# Reshaping a Nanobody Surface Against a Helical, Positively Charged Target

The target was a post-transcriptional regulator from Enterococcaceae, and the chain shown may be only one domain of it. The binder was a nanobody of 121 residues. Residues in both chains are numbered sequentially from the first one shown, so binder positions may differ from standard antibody numbering.

Target sequence: MTWLQRLYLKRELREKCQSFHRLGYVAVDEKELWNYLATYRWKHHPISSLKARKEDISQIKPNDFFDYEQLIAQTTNFSFQNRQDIEDLL

Starting binder sequence: QVQLVETGGGSVQAGDSLTLSCAASERTSSFLIMGWYRQVPGKEREPVAALNLPEGTLNYADSVEGRFTISRDNAKNTMYLRMSSLKPEDTAVYYCAALKPDDGGDPTEYWGQGTQVTVSS

Computed backbone of the complex, before any changes:
Amino acid sequence: MTWLQRLYLKRELREKCQSFHRLGYVAVDEKELWNYLATYRWKHHPISSLKARKEDISQIKPNDFFDYEQLIAQTTNFSFQNRQDIEDLL
Amino acid sequence: QVQLVETGGGSVQAGDSLTLSCAASERTSSFLIMGWYRQVPGKEREPVAALNLPEGTLNYADSVEGRFTISRDNAKNTMYLRMSSLKPEDTAVYYCAALKPDDGGDPTEYWGQGTQVTVSS
């Protein structure tokens, strides 16, 4: 994605982050949400459209993100080469 | 078809100011974001400055923050980049870009052909 395309998504990402903060999840930041989207959510459910990506950001629920965070925590003891193979642990 | 035309490039000395213009073939209110990239030969294009429309949020690359100012004149369908305290490192081809909403589809990104800025020490 180009810089302008990332800025197009950034407002929705910020609003999602703020919605998590209002629910009491104050440690969540935009960088963590972006990493979740780019490395996990959109890897498992590919979305190529910017408009569809914007809508998908708006639909993230706390459990979607924290289920991912729990999976990462359970798998951190794997070898250092398995960073991208979280879904392959199934 | 959207066209973007950059003007105002040239050769200046370090410490000088220069203002670039980007004339759009459509009203600037039809865009979601307008901005500037720059490219040094042999390197990838890099971000410079962007203006989110209509909210007016500004974004600057760290290397130009405090020295460059992006603005627009809606009556002229023109975006500007005012560059102050220019350094030799600012020497590049500067490209105007804009992200336009598409009815029911994805936003499309449009580019100008670029204008050269050369800053001598």

Every structure and every effect on binding described here was computed by a prediction model; none was measured in a laboratory.

The modelled site lay mainly on two target helices. One presented W3, L4, L7, Y8 and R11, a greasy strip with a positive charge at its far end. The other contributed L50 and K51, with S49 in the loop just before it and T2 in a loop beside W3. In the starting binder, I33 of CDR1 sat against L4, L7 and Y8, while L32 met Y8. The framework residue Y37 contacted W3 and L4 and hydrogen-bonded to their backbones, and P47 also touched W3. In CDR2, A50 and N59 met W3, N59 reached L7 as well, and E55 formed a salt bridge with R11. In CDR3, L99 and P107 rested on Y8, P107 also touched L50, D106 hydrogen-bonded to S49 and to the backbones of L50 and K51, and E109 bonded to T2 and touched L4.

Each mutant below was compared with the parent, meaning the best design so far.

## 1. I33F, E55R, G104Y and D106Y

This mutant carried one replacement in CDR1 (I33F), one in CDR2 (E55R) and two in CDR3 (G104Y, D106Y). It was predicted to bind the target far less tightly than the parent, which was kept. The model settled on no dependable placement, so the new contacts cannot be read. What was at stake is clearer: I33's greasy contacts, E55's salt bridge with R11 and D106's hydrogen bonds. E55R probably hurt by setting one positive charge against another, but the four effects cannot be separated.

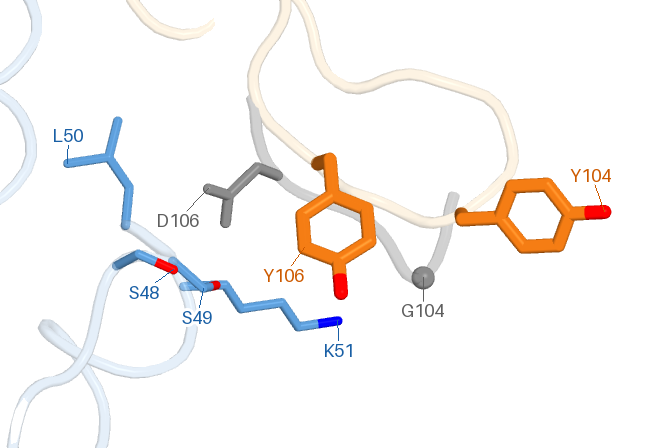
Close-up of G104Y and D106Y near target residues S48, S49, L50 and K51, with the old side chains gray, the new ones orange and the target blue; the mutant is laid onto the earlier pose. Here and below, any dashes link polar atoms that lie close in one sampled model; the description keeps to bonds found in a majority of the models.

## 2. N59E and D106Y

Here N59E changed CDR2 and D106Y changed CDR3. Carrying both, the binder was predicted to form a far weaker interaction than the parent's, and the parent stayed in place. Again no reliable pose emerged. In the parent, N59 touched W3 and L7, while D106 bonded to S49 and the neighbouring backbone. Tyrosine is much larger than aspartate and has no negative charge, so it was probably a poor substitute there, though N59E may have shared in the loss.

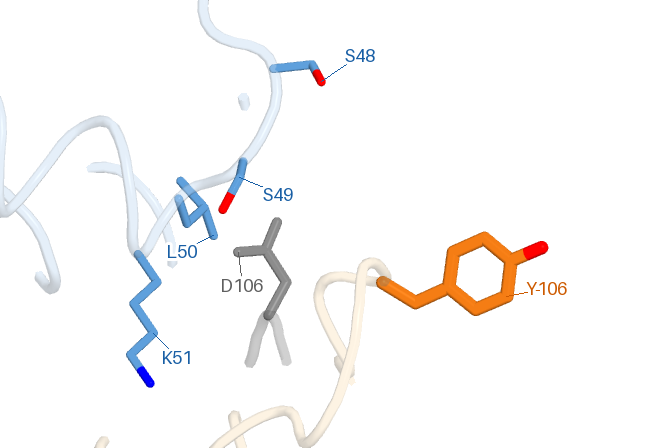
Close-up of D106Y near target residues S48, S49, L50 and K51, with the mutant laid onto the earlier pose.

## 3. A50F and D106N

The replacements were A50F in CDR2 and D106N in CDR3. With both present, the binder's hold on the target was predicted to loosen, and the parent was retained. F50 extended A50's contact with W3 to L4 and L7. N106 kept the hydrogen bond to S49 but lost the contacts with L50 and K51. Elsewhere, Y37 lost its bond to the backbone of W3, and N59 lost its contact with that residue. The larger ring at position 50 may have disturbed these neighbours, but the two replacements were not tested apart.

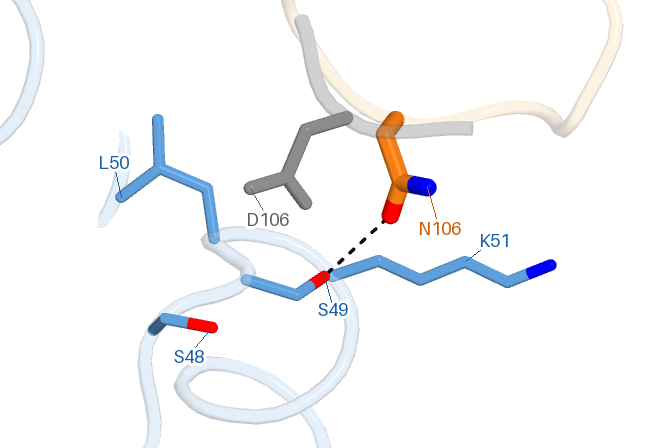
Close-up of D106N near target residues S48, S49, L50 and K51.

## 4. G35F

The single replacement G35F put a large aromatic side chain in CDR1, where glycine has none. Here G35F was predicted to lower binding by a large margin, so the parent did not change. G35 had only grazed L4, and the mutant gave no trustworthy pose from which to read new contacts. Because nothing else was altered, the predicted loss belongs to this replacement. Sheer bulk is the likeliest reason.

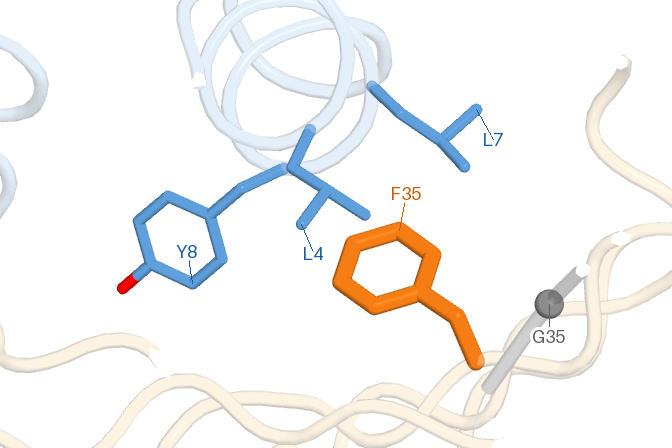
Close-up of G35F near target residues L4, L7 and Y8.

## 5. N59F

N59F exchanged a small polar side chain in CDR2 for a large aromatic one. The mutant was predicted to bind about as tightly as the parent, and it was not carried forward. F59 kept N59's contacts with W3 and L7 and added one with K10. The extra greasy surface suited its neighbours, yet it brought no predicted gain; the contacts alone do not show why.

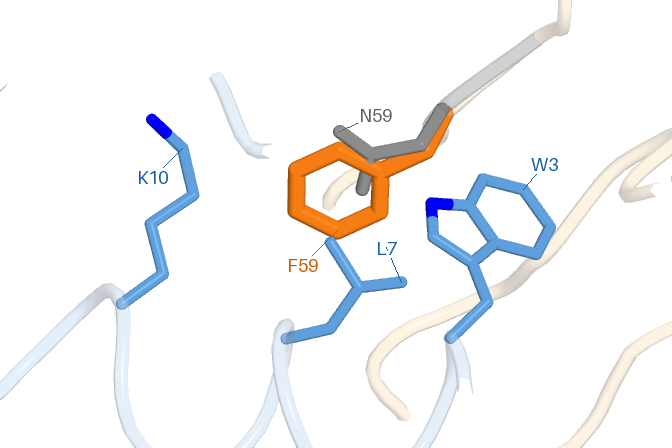
Close-up of N59F near target residues W3, L7 and K10, with the old binder laid onto the new pose.

## 6. M34I and G105A

M34I altered CDR1 and G105A altered CDR3. Carrying them, the binder was predicted to form an interaction that matched the parent's, and the parent was kept. Neither M34 nor I34 had a lasting contact with the target. G105 had come only marginally close to K51, whereas A105 formed a hydrogen bond to it through its own backbone. Both replacements were small and greasy, and neither added a side-chain contact, which fits the lack of change.

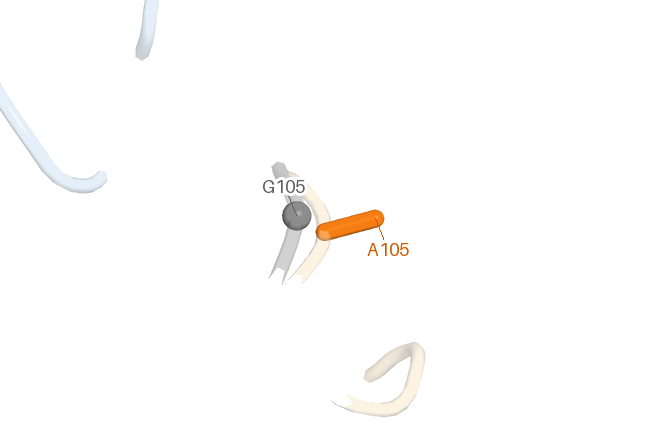
Close-up of G105A, with no target residue near enough to be drawn.

## 7. P54I

P54I replaced a rigid proline in CDR2 with a flexible, greasy isoleucine. With it present, the binder's hold on the target was predicted to tighten, and this mutant became the new parent. P54 had made no lasting contact, but I54 rested against Y8. Its neighbour E55 also gained a contact with R11 and a salt bridge with R14. The new greasy contact with an aromatic ring probably helped, and so may the shift in E55.

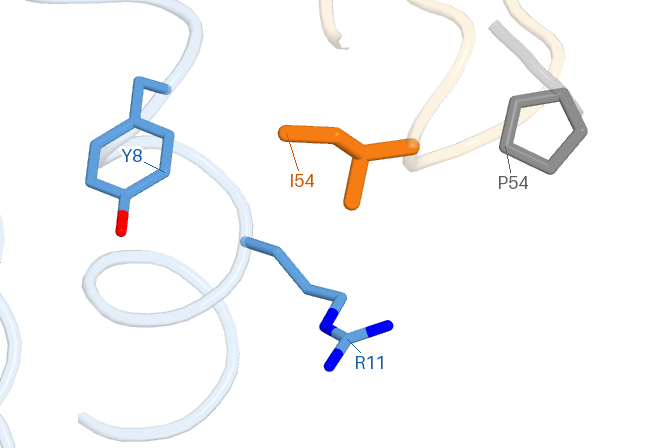
Close-up of P54I near target residues Y8 and R11, with the old binder laid onto the new pose.

## 8. I33V and P101E

I33V trimmed a greasy CDR1 side chain slightly, and P101E introduced a negative charge in CDR3. Here the pair was predicted to raise binding, and the mutant became the parent. V33 kept I33's contacts with L4, L7 and Y8. P101 had made no steady contact, whereas E101 met K51 and formed a salt bridge with it. In addition, N52 hydrogen-bonded to the backbone of L7, I54 reached R11 and L99 reached Q5. The attraction between E101 and K51 is a plausible source of the gain, but neither replacement was tested alone.

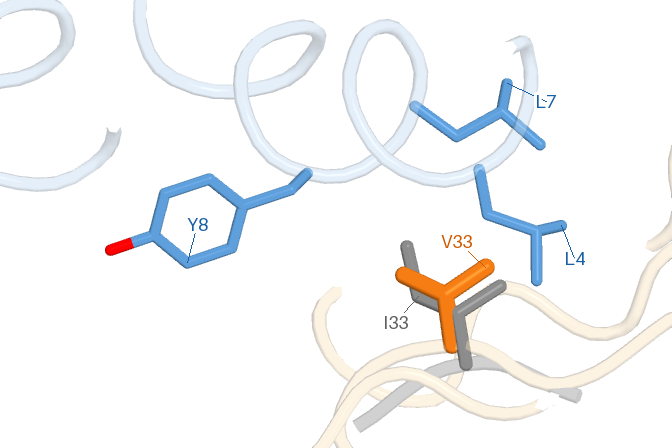
Close-up of I33V near target residues L4, L7 and Y8.

## 9. G35A, N59D, G105D and D106V

This mutant combined G35A in CDR1, N59D in CDR2, and G105D and D106V in CDR3. It was predicted to bind far less tightly than the parent, which was kept. There were gains: A35 touched W3, D59 formed a salt bridge with K10, D105 met S49, E101 bonded to S49, and L99 reached L4. Against these, D59 no longer touched W3, G105's backbone bond to K51 disappeared, and V106 made no lasting contact. Y37 lost its bonds to the backbones of W3 and L4, and I54 lost R11. Valine cannot make the side-chain hydrogen bonds that aspartate made, a likely part of the loss, though four changes came together.

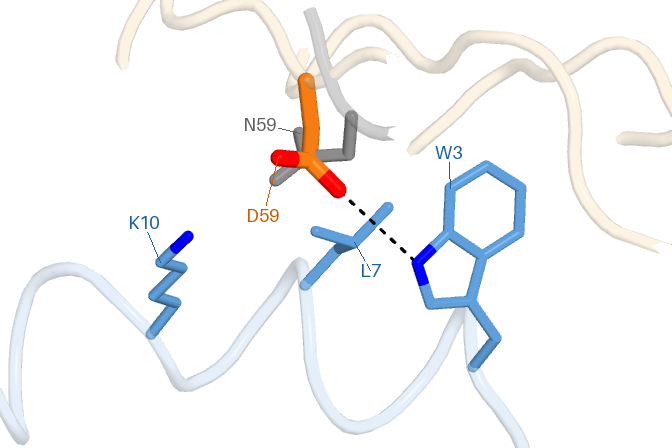
Close-up of N59D near target residues W3, L7 and K10.

## 10. L32I, E55Y, G105N and D106R

The replacements were L32I in CDR1, E55Y in CDR2, and G105N and D106R in CDR3. Carrying them, the binder was predicted to form a far weaker interaction than the parent's, so the parent remained. I32 still met Y8. Y55 gave up E55's salt bridge with R14 but touched R11 and E12 and bonded to E12 and K54. E101 gained contact with S49 and a bond to the backbone of L50, and L99 reached L4. However, N105 lost the backbone bond to K51, R106 touched only S48, V33 lost L7, and Y37 lost both its backbone bonds. Reversing the charge at position 106, close to K51, was probably unhelpful, but its share cannot be isolated.

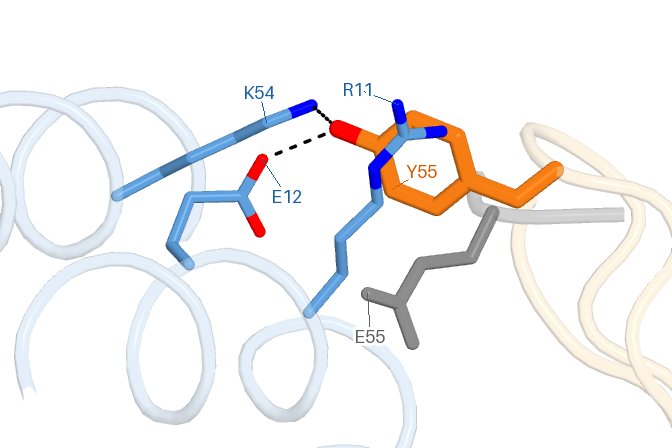
Close-up of E55Y near target residues R11, E12 and K54, with the old binder laid onto the new pose.

## 11. T28I, I54R, E55L and G56D

T28I changed CDR1, while I54R, E55L and G56D rewrote three consecutive CDR2 positions. With all four present, the binder's hold was predicted to tighten, and the mutant became the parent. R54 kept I54's contacts with Y8 and R11, hydrogen-bonded to the backbone of Y8 and formed a salt bridge with E12, despite lying near the like charges of R11 and K54. L55 gave up E55's salt bridge with R14 and rested on K10 and R11. Positions 28 and 56 had no steady target contact before or after. The attraction between R54 and E12 may explain some of the gain, but this mutant alone cannot apportion it.

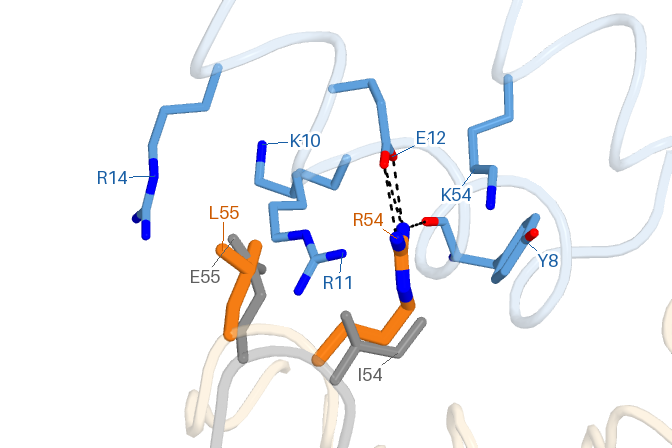
Close-up of I54R and E55L near target residues Y8, K10, R11, E12, R14 and K54.

## 12. L55Y

L55Y put a larger, more polar aromatic side chain at a CDR2 position. Here it was predicted to lower binding, and the parent was kept. L55 had rested on K10 and R11; Y55 kept R11, lost K10 and met R14 instead. The number of neighbours was unchanged, so the contacts do not settle the matter. Tyrosine's greater bulk may simply have suited this spot less well.

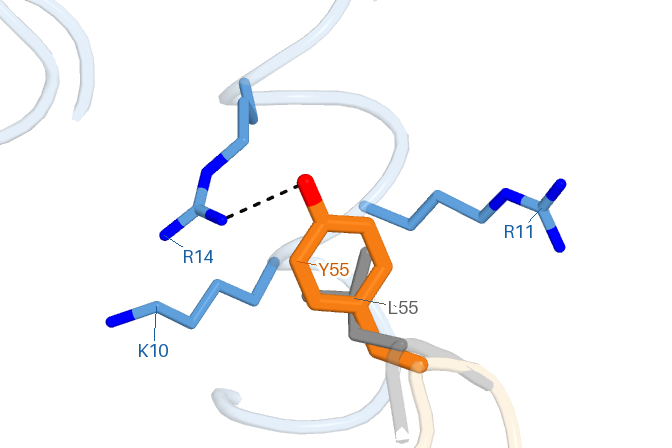
Close-up of L55Y near target residues K10, R11 and R14.

## 13. L55P

L55P placed a rigid proline at the same CDR2 position. The mutant was predicted to bind far less tightly than the parent, which did not change. P55 only skimmed R11 and lost K10. The effect also spread next door: R54 lost its hydrogen bond to the backbone of Y8 and its contact with that residue. Proline restricts the chain around it, which probably kept this part of the loop from serving both positions.

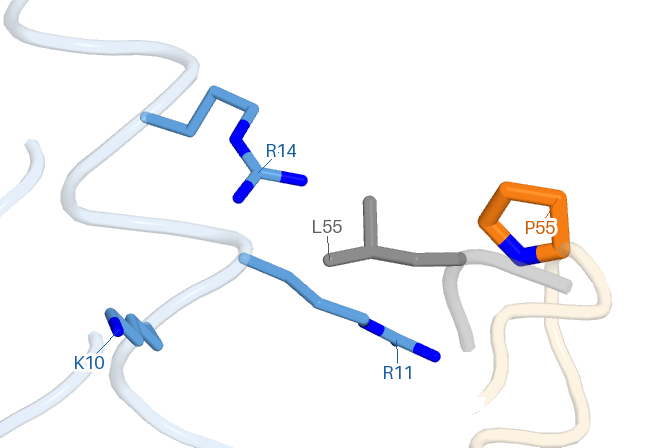
Close-up of L55P near target residues K10, R11 and R14.

## 14. R54P

R54P removed a long, positively charged side chain from CDR2 and put proline in its place. Carrying it, the binder was predicted to form a far weaker interaction than the parent's, and the parent stayed. The salt bridge with E12, the bond to the backbone of Y8 and the contact with Y8 all vanished, leaving only a slight touch on R11. L55 lost K10 as well. Proline offers neither arginine's charge nor its reach, which probably accounts for much of the loss.

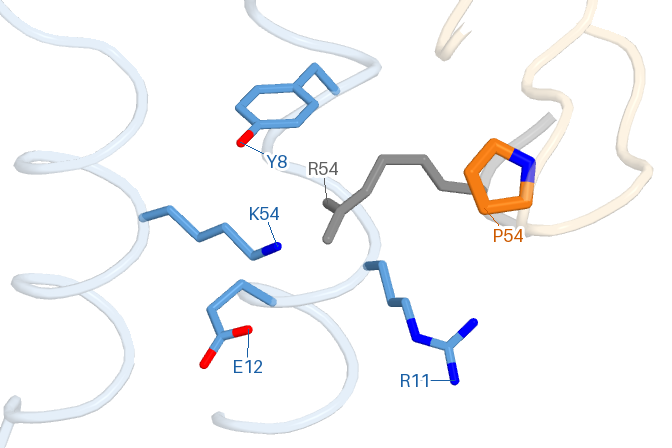
Close-up of R54P near target residues Y8, R11, E12 and K54.

## 15. R54Y

R54Y replaced the same arginine with an uncharged aromatic residue. With it present, the binder's hold was predicted to loosen greatly, so the parent was retained. Y54 kept the contacts with Y8 and R11 and gained a hydrogen bond to K54, but it lost the salt bridge with E12 and the bond to the backbone of Y8. Since contact with Y8 and R11 survived, the missing positive charge beside E12 is the likelier reason.

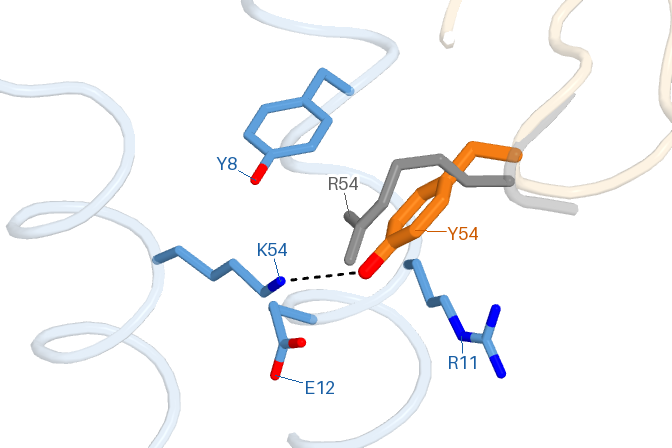
Close-up of R54Y near target residues Y8, R11, E12 and K54.

## 16. V33I, L55E, P107V and E109Q

This mutant joined V33I in CDR1 and L55E in CDR2 to P107V and E109Q in CDR3. Here the set was predicted to lower binding by a large margin, and the parent was kept. I33, V107 and Q109 preserved the contacts of the residues they replaced. E55 met R11 and formed salt bridges with R11 and R14, but lost K10. R54 gained a bond to R11 through its own backbone, and L99 reached L4. Meanwhile, N52 lost its bond to the backbone of L7, E101 its salt bridge with K51, and D106 its bond to S49. Those losses may outweigh the gains, but they cannot be traced to one replacement.

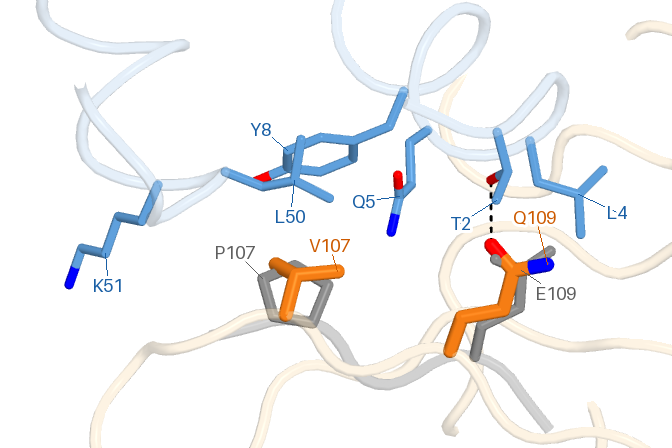
Close-up of P107V and E109Q near target residues T2, L4, Q5, Y8, L50 and K51.

## 17. V33H, R54A, D106A and E109I

V33H fell in CDR1, R54A in CDR2, and D106A and E109I in CDR3. The mutant was predicted to bind far less tightly than the parent, which remained in place. No dependable pose was found, so only the parent's contacts can guide us. The changes removed side chains that had bonded to E12, S49 and T2 and to nearby backbone, and put a more polar one against L4, L7 and Y8. Losing so many polar and charged partners probably hurt, but the individual shares are unknown.

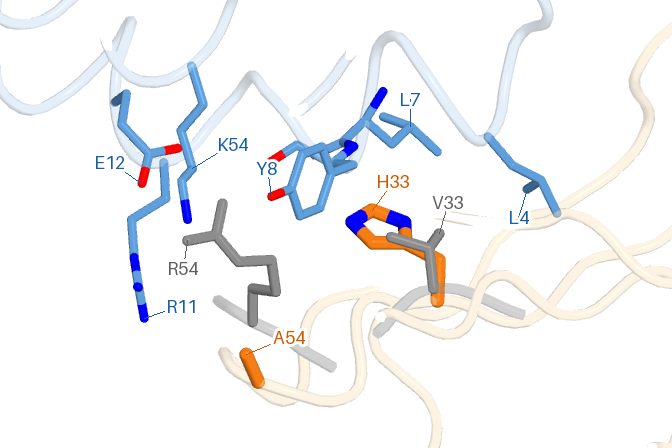
Close-up of V33H and R54A near target residues L4, L7, Y8, R11, E12 and K54, with the mutant laid onto the earlier pose.

## 18. L55E and P107V

L55E changed CDR2 and P107V changed CDR3. Carrying both, the binder was predicted to form a weaker interaction than the parent's, and the parent was kept. E55 again formed salt bridges with R11 and R14 while losing K10, and V107 still met Y8 and L50. R54's backbone bonded to R11, L99 reached L4 and E109 bonded to Q5. In exchange, E101 lost its salt bridge with K51, and D106 lost its bond to and contact with S49. The new charge pairs at position 55 apparently did not repay losses in CDR3.

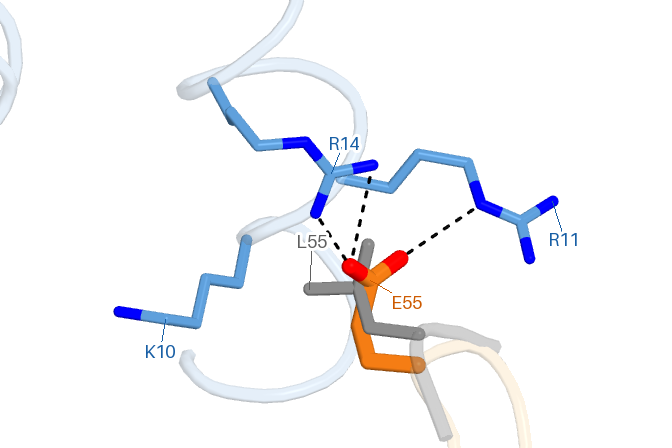
Close-up of L55E near target residues K10, R11 and R14.

## The final design and what this target wants

The best design was the mutant from section 11. It differed from the starting binder by T28I, I33V, P54R, E55L, G56D and P101E, and was predicted to bind far more tightly.

Final binder sequence: QVQLVETGGGSVQAGDSLTLSCAASERISSFLVMGWYRQVPGKEREPVAALNLRLDTLNYADSVEGRFTISRDNAKNTMYLRMSSLKPEDTAVYYCAALKEDDGGDPTEYWGQGTQVTVSS

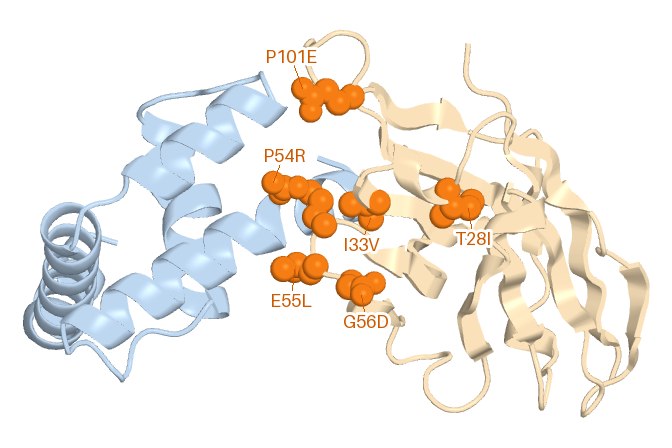
The whole final complex, with the target pale blue, the binder pale orange and the side chains that differ from the start shown as orange spheres.

The predictions favor a binder that covers the greasy strip of W3, L4, L7 and Y8 and answers the charges around it. For the strip, they favor a medium-sized greasy side chain at position 33, with L32, Y37, P47, A50 and L99 in support. Position 35 should stay small, since phenylalanine alone brought a large predicted loss. Position 59 tolerated phenylalanine, while its acidic replacements appeared only in losing combinations.

The clearest lesson lies in CDR2. Arginine at position 54 is favored near E12 and Y8; proline and tyrosine each cost much when tested alone. Leucine is favored at position 55 beside K10 and R11. Tyrosine was worse there and proline much worse, while glutamate lost ground only alongside P107V, so its own effect is unsettled.

In CDR3, an acidic residue at 101 suits K51, though it arrived together with I33V. Keeping D106 looks wise: every mutant that changed it was predicted to be weaker, but always with other replacements present. The same caution applies to P107 and E109. Above all, the predictions warn against proline at 54 or 55, bulk at 35, and new contacts bought by giving up established ones.